Interviewer: The target is acylphosphatase from Halanaerobiales: MESKVRKHLYISGHVQGVGFRWYTNQQANNLGITGWVKNLNDGRVEAVLVGDKLKVNKMIDLIKQGSPLSEVEDLEIIDEEFQDEFSKFKVKY

The starting antibody, with heavy (HC) and light (LC) chains each numbered sequentially, is: VH: QVQLQESGPGLVKPSETLSLTCTVSGGSIDSDFYIWTWIRQSPGKGLEWIGHIYDGRITIYNPSLKSRLTISIDTSKTQFSLKLSSVTAADTAIYYCVRGDENGEDEIWGQGTMVTVSS VL: DIQMTQSPSSLSASVGDRVTITCQASQDIGKYLNWYQQKPGKAPKLLIYDASKLQTGVPSRFSGSGSGTDFTFTISSLQPEDIATYFCQHLNIVYTAFGGGTKVEIK

Computed backbone of the complex, before any changes:
Amino acid sequence: MESKVRKHLYISGHVQGVGFRWYTNQQANNLGITGWVKNLNDGRVEAVLVGDKLKVNKMIDLIKQGSPLSEVEDLEIIDEEFQDEFSKFKVKY
Amino acid sequence: QVQLQESGPGLVKPSETLSLTCTVSGGSIDSDFYIWTWIRQSPGKGLEWIGHIYDGRITIYNPSLKSRLTISIDTSKTQFSLKLSSVTAADTAIYYCVRGDENGEDEIWGQGTMVTVSS
Amino acid sequence: DIQMTQSPSSLSASVGDRVTITCQASQDIGKYLNWYQQKPGKAPKLLIYDASKLQTGVPSRFSGSGSGTDFTFTISSLQPEDIATYFCQHLNIVYTAFGGGTKVEIK
Repeated sequence: MESKVRKHLYISGHVQGVGFRWYTNQQANNLGITGWVKNLNDGRVEAVLVGDKLKVNKMIDLIKQGSPLSEVEDLEIIDEEFQDEFSKFKVKY
Repeated sequence: QVQLQESGPGLVKPSETLSLTCTVSGGSIDSDFYIWTWIRQSPGKGLEWIGHIYDGRITIYNPSLKSRLTISIDTSKTQFSLKLSSVTAADTAIYYCVRGDENGEDEIWGQGTMVTVSS
Repeated sequence: DIQMTQSPSSLSASVGDRVTITCQASQDIGKYLNWYQQKPGKAPKLLIYDASKLQTGVPSRFSGSGSGTDFTFTISSLQPEDIATYFCQHLNIVYTAFGGGTKVEIK
């Protein structure tokens, strides 16, 4: 039985201007996760992760580590209903 | 549409500073999602990454060149530049400027400019 | 630092042959590996990104595969216009490295 999930993340800390979107995009594509990541005007990063539950959990751990120049201070995770609406993972603007 | 053009002297004397400019036409240079890169290729050798600048201000340099290298952006002139000090014959190469994006899908190269280091 | 070891350094094949080029990374780079084609006197041209994704306008005879440390680039049926040097590249935010190149010629 394959378990697919959709998780919506809000990431706080020193996460803009440090390559965080590029890092997130690279890690998501390596794991076969679809969705997107974007910078918010309030200084946070927002992401939607869609894929296999175990791979999404690994992706969340990678997001907590962050890019080398980043400092993740808080992470809000919202479970959402799975929808197969993305073909790949992209940086969104 | 968007085009990149390298410019600078084709001949530089040993111990001097190599200075190149990449002029961007048909688009802006102040976007925060493009990655602006210098790459060189020695005659008969492969490609070597020099460094890049992203998010308008963050520079990452090849460690082998870092002590001699400055990359900068001038948004008012729609240009980014390379300065490499204390050059030797080993710095003789074709120099390329490149625009990439964070998604890896859009990549634009300049035509390249030959720089020879010789007395 | 990440080193990219590309093999072979050169090869000769006939039109219609299957051509295979390999690239090995010194550490796990996931799928973040590109393949380029460079013809004499021209800038390199991106053919494949993220190990296996074909750039727009690239003929389907070109393909890539692999993940981690071992990557393969394939031309399924070599054409005369495929004479070029091919490079692999790993690009991430802090490291960029190119393979040494593979010169492909027609017998």

Designer: All structures and outcomes here are computed predictions, not assay measurements.

Interviewer: The first round combines HC N103S, LC K31R and LC I93L. What do the original residues touch?

Designer: HC N103 lies against target K90 and V91, hydrogen-bonding to V91's backbone. LC K31's backbone bonds to target N30, and LC I93 rests on target W22. The calculation strongly disfavors the set. No reliable pose emerges; perhaps serine is too short to reach V91.

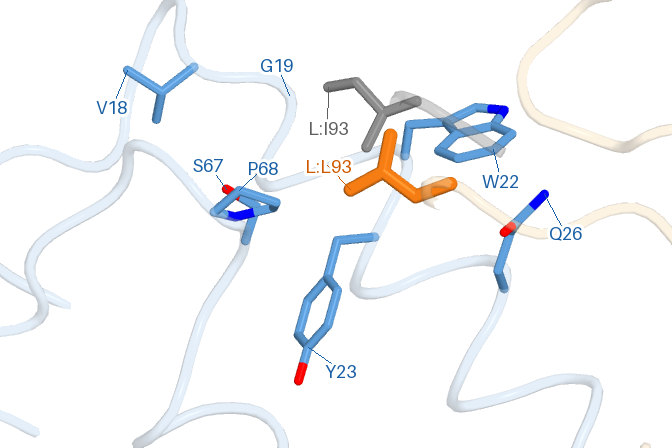
LC I93L near target W22 and Q26, with the old side chain gray, the new orange and target residues blue. These views use one predicted model apiece and draw its polar contacts as dashes; some don't hold up in repeat predictions, and the text doesn't count them.

Interviewer: What about HC Y54W and E105K with LC L91F and N92D?

Designer: HC Y54 meets target G19, and HC E105 forms salt bridges with target K88 and K90. LC L91 contacts target W22, while LC N92 grazes W22 and Q26. Predicted binding weakens sharply. The pose is uncertain, but a lysine facing lysines plausibly brings repulsion.

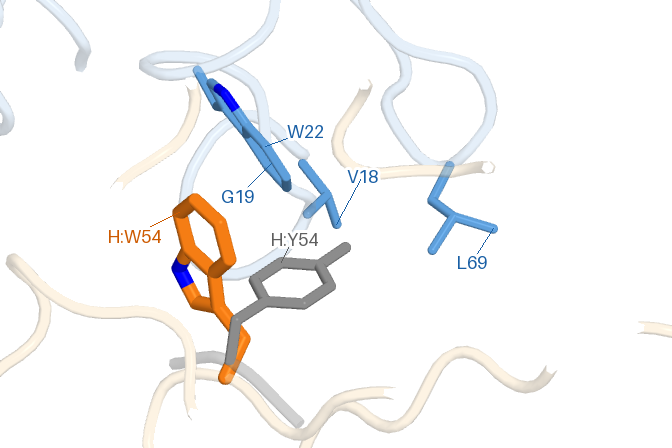
HC Y54W near target G19 and W22.

Interviewer: Next come HC N103D and LC G30I, Y32R and L91G.

Designer: Besides HC N103 and LC L91, these replace LC G30, which brushes target N30, and LC Y32, which lies on target Q26. They are expected to hurt badly. No placement is convincing, though glycine would remove the side chain touching W22.

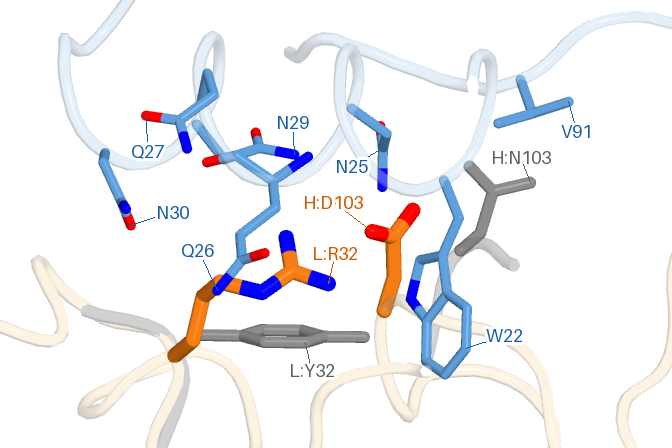
LC Y32R and HC N103D near target Q26 and V91.

Interviewer: And HC E105D with LC Y32R and I93P?

Designer: The old residues meet the target's lysine pair, Q26 and W22, respectively. This is also heavily disfavored. Without a dependable pose, I can only suspect that proline distorts its loop or arginine sits poorly near the lysines.

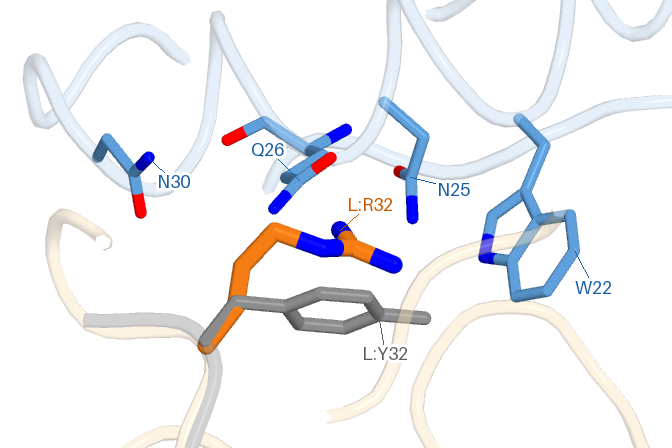
LC Y32R near target N25 and Q26.

Interviewer: How do HC F33L and Y54F fare with LC Y49F and V94T?

Designer: HC F33 leans on target Y93, and HC Y54 on G19. LC V94 skims target P68; framework LC Y49 has no lasting contact. The swaps are predicted to weaken binding, and the unsettled pose leaves the cause open.

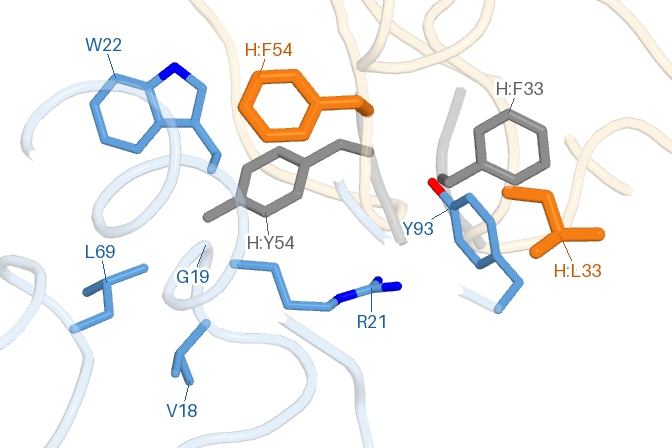
HC Y54F and F33L near target G19 and Y93.

Interviewer: Suppose we take HC R57T and N103Y with LC Y49K.

Designer: Of these, only HC N103 steadily touches the target, at K90 and V91. The calculation goes firmly against them. The geometry is unresolved, but tyrosine cannot reproduce asparagine's compact hydrogen-bonding amide.

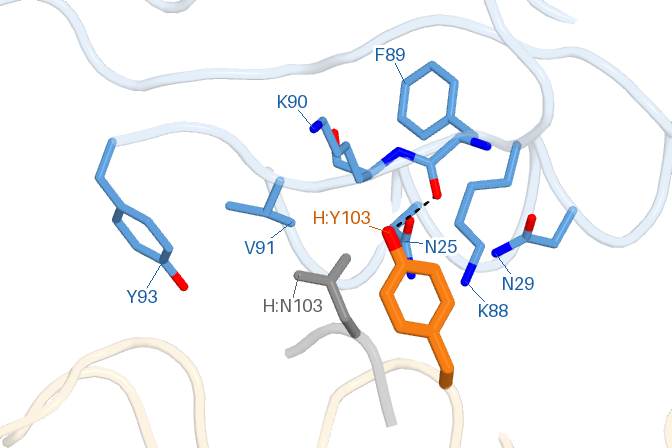
HC N103Y near target K90 and V91.

Interviewer: What happens with HC I35W plus LC I29S and Y49E?

Designer: HC I35 sits against target W22; neither LC residue makes regular contact. The combination is expected to hurt. Tryptophan might crowd W22, though there is no trustworthy pose to show it.

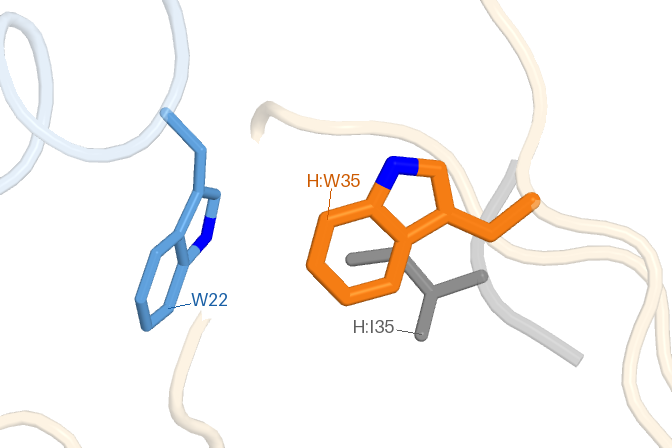
HC I35W beside target W22.

Interviewer: Then HC F33D with LC L91Y and N92S?

Designer: HC F33 covers target Y93, while the LC pair borders W22. Modelled binding is much weaker, so the starting antibody remains the working design. With no clear pose, I cannot single out a swap.

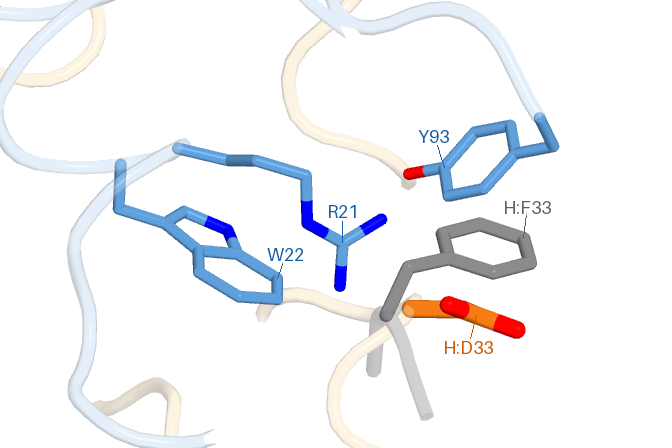
HC F33D near target R21 and Y93.

Interviewer: Take HC Y54F and G56R with LC I93N.

Designer: HC Y54 touches target G19, HC G56 nothing consistently, and LC I93 target W22. The calculation favors this set, which becomes the working design. HC F54 now meets W22, as does LC V94, while HC I35 and H52 let go of it. The backbones of LC N93 and V94 bond to target Q26, and HC R56 stays unengaged. The new bonds may explain the gain; HC Y54F was also in a losing set, so context seems to matter.

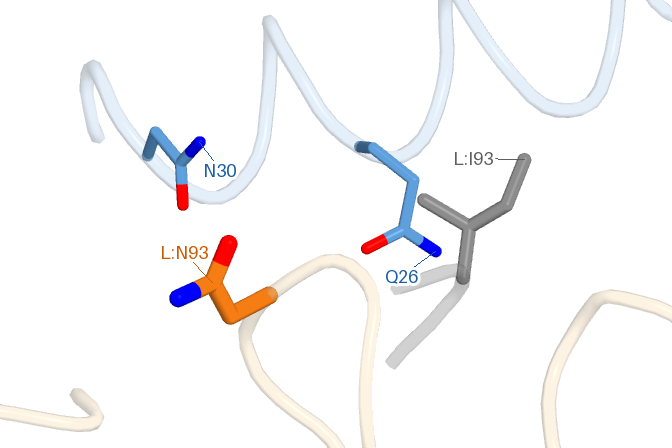
LC I93N near target Q26 and N30.

Interviewer: On that base, what of HC F33E and E102L with LC Y32F and K53R?

Designer: HC F33 contacts target Y93. HC E102 pairs with target R21, bonds to N25 and Y93, and touches V91. LC Y32 bonds to target N29 and touches K88; LC K53 grazes target S87. These swaps are predicted to strengthen binding and carry forward.

HC L102 gives up the salt bridge but keeps the backbone bond to N25 and nestles against V91 and Y93, suggesting this patch welcomes a hydrophobic side chain. HC E33's backbone bonds to Y93, LC F32 rests on N29, and LC R53 stays peripheral. HC I35 regains W22, while LC V94 loses its Q26 bond.

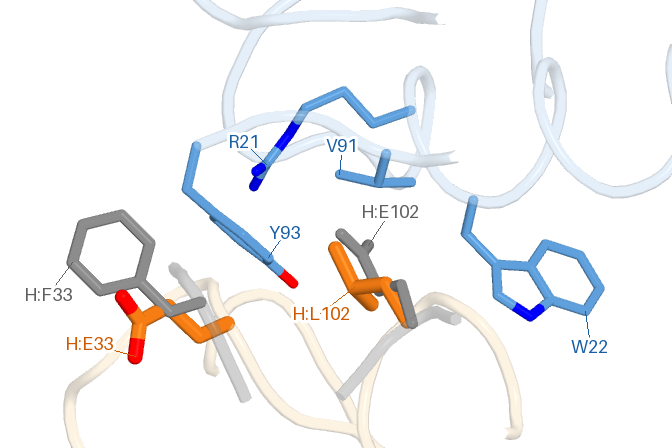
HC E102L and F33E near target R21, V91 and Y93.

Interviewer: Now HC I35V, F54P and I60V?

Designer: All lie against target W22, and HC F54 also reaches G19. The trio is expected to help and joins the working design. HC P54 and V60 retain W22, while V35 hardly reaches it. HC D32 trades its backbone bond to R21 for bonds to the backbone of target G17, V18 and G19, and HC E33 loosens from Y93. Smaller side chains may let the carboxylate settle into that loop, whose backbone NH groups would suit a negative charge.

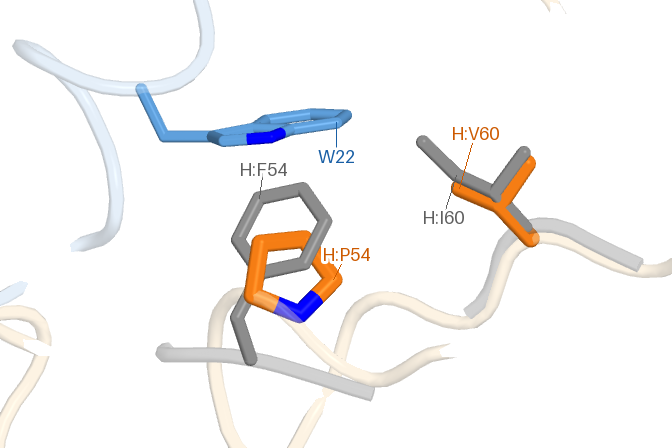
HC F54P and I60V beside target W22.

Interviewer: What do HC R57Y, L102S and N103Q do?

Designer: HC R57 now touches target L69. HC L102 fits against target R21, W22 and V91, and HC N103 still holds V91's backbone. The set is strongly disfavored. No credible pose results; losing leucine's hydrophobic surface and lengthening the amide could both contribute.

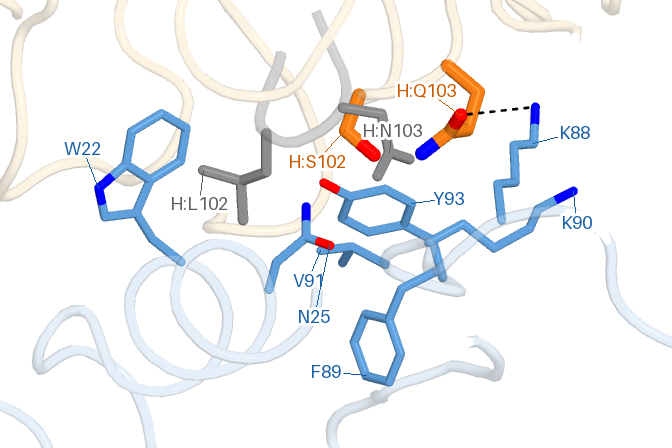
HC L102S and N103Q near target W22, K90 and V91.

Interviewer: Consider HC V35I and E105D with LC N93G.

Designer: HC V35 skims target W22, HC E105 pairs with target K90, and LC N93 brushes target Q26 and N30. Predicted binding weakens. Yet HC I35 restores W22 contact, D105 keeps the salt bridge and LC G93 still grazes Q26, so the contacts offer little explanation.

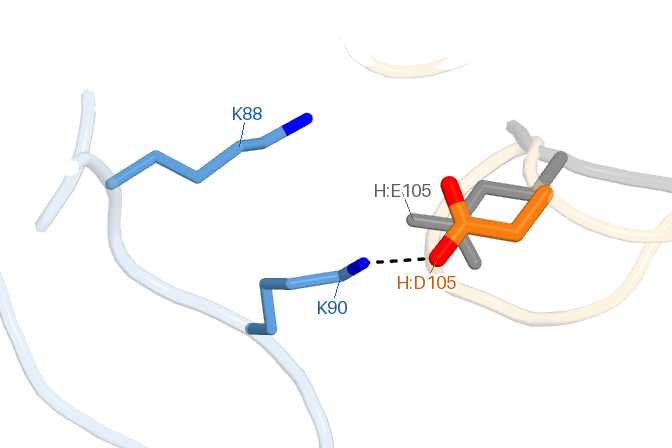
HC E105D near target K88 and K90.

Interviewer: And HC D32E and E105D with LC N93S?

Designer: HC D32 grips the target's G17–G19 backbone and pairs with R21; the others meet K90 and the Q26 region. This is expected to hurt considerably. HC E32 keeps most partners and adds target N39 but loses the V18 bond, and HC I58 leaves W22. HC D105 retains K90, and LC S93's backbone bonds to Q26. Glutamate may be too long for the loop.

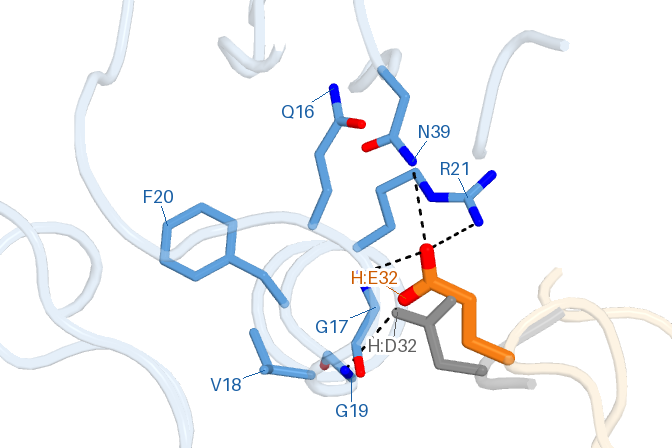
HC D32E near target G17, V18, G19 and R21.

Interviewer: How about HC D55W and V60L with LC N93D?

Designer: HC D55 rests on target G19, HC V60 on W22, and LC N93 lightly on Q26 and N30. The calculation disfavors them by a wide margin. The pose is indeterminate, though extra bulk could crowd G19 and W22.

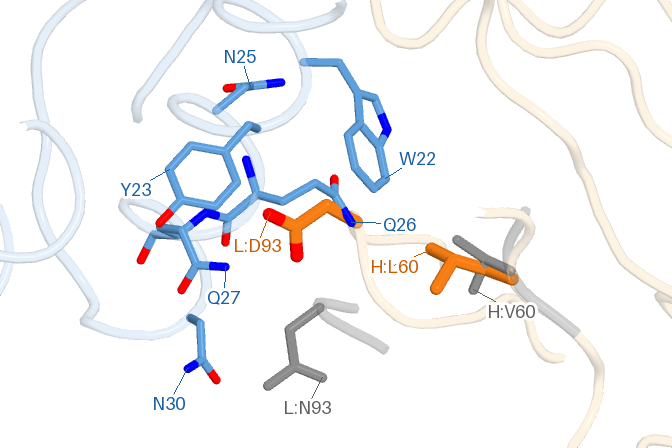
LC N93D and HC V60L near target W22 and Q26.

Interviewer: What follows from HC D32S, I58L and E105Y?

Designer: HC D32 holds the target's glycine-rich loop, I58 touches target W22 and P68, and E105 pairs with K90. Binding is predicted to weaken greatly. HC L58 keeps its partners, but S32 has only a backbone bond to R21, Y105 turns to K88, and HC L102 loses W22. Removing both negative charges probably costs more than new contacts elsewhere repay.

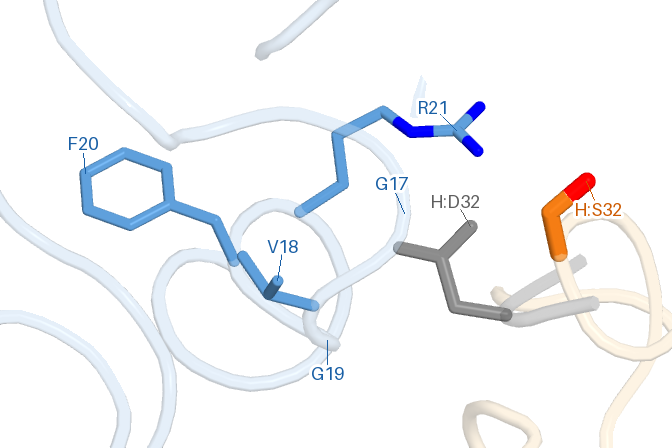
HC D32S near target G17, G19 and R21.

Interviewer: Then HC D32L and E33Q with LC F32S and D50Q?

Designer: Beside the loop-bound HC D32, E33 grazes target R21 and Y93. LC F32 touches target N29 and K88, and LC D50 forms a salt bridge with K88. The set is sharply disfavored. The pose shifts: HC Q33 meets Y93 and LC S32 bonds to N30's backbone, but the loop bonds and both salt bridges vanish, a likely cause.

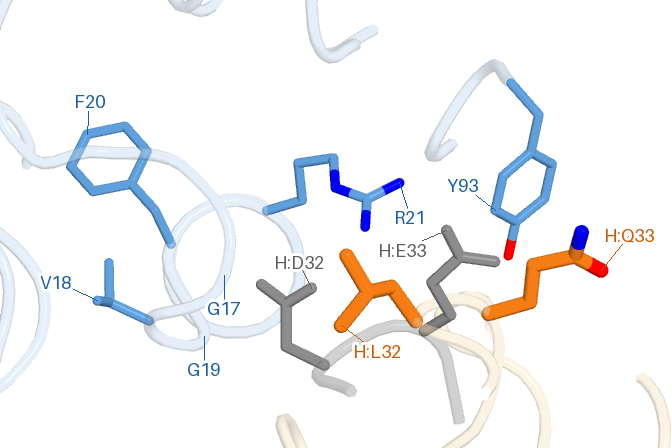
HC D32L and E33Q near target G19, R21 and Y93.

Interviewer: And HC D32Y, E33I and I58L?

Designer: The originals meet the target's G17–G19 loop, the edge of Y93, and W22 with P68, respectively. The expected harm is large. HC Y32 reaches target N39, I33 engages Y93, L58 trades P68 for G19, and HC D55 pairs with R21. Apparently none of this replaces aspartate's hold on the loop.

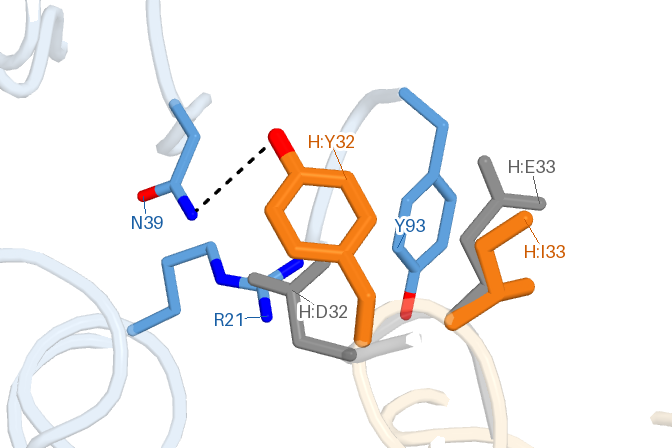
HC D32Y and E33I near target R21, N39 and Y93.

Interviewer: Which design comes out best?

Designer: The working design carrying HC F33E, I35V, Y54P, G56R, I60V and E102L with LC Y32F, K53R and I93N. It has a confidently modelled interface and is predicted to bind far better than the start: VH: QVQLQESGPGLVKPSETLSLTCTVSGGSIDSDEYVWTWIRQSPGKGLEWIGHIPDRRITVYNPSLKSRLTISIDTSKTQFSLKLSSVTAADTAIYYCVRGDLNGEDEIWGQGTMVTVSS VL: DIQMTQSPSSLSASVGDRVTITCQASQDIGKFLNWYQQKPGKAPKLLIYDASRLQTGVPSRFSGSGSGTDFTFTISSLQPEDIATYFCQHLNNVYTAFGGGTKVEIK

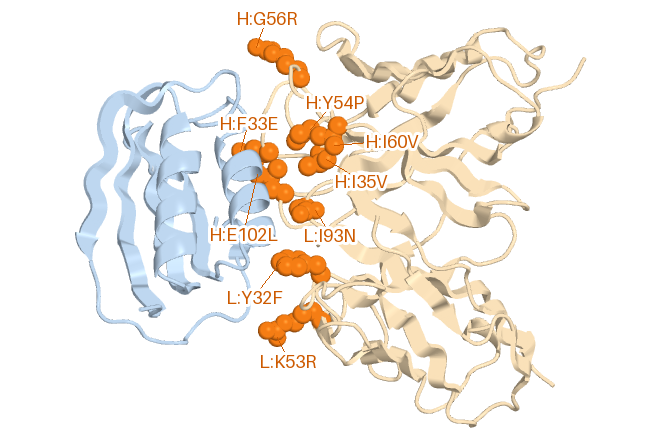
The final complex, target pale blue and binder pale orange, with changed side chains as orange spheres.

Interviewer: What does this target want from a binder?

Designer: The predictions favor a short acid at HC 32 for the target's G17–G19 backbone and R21, and modest hydrophobic side chains at HC 54, 58 and 60 around target W22. They favor leucine at HC 102 against target R21, W22 and V91, with asparagine at HC 103 bonding to V91's backbone. HC E105 and LC D50 supply acids for target K90 and K88, while LC F32 covers N29 and K88.

They argue against replacing HC D32, N103 or E105, or LC L91, and against adding bulk near target G19 and W22. Since swaps always come in groups, these preferences are inferences, and no single swap has a proven effect.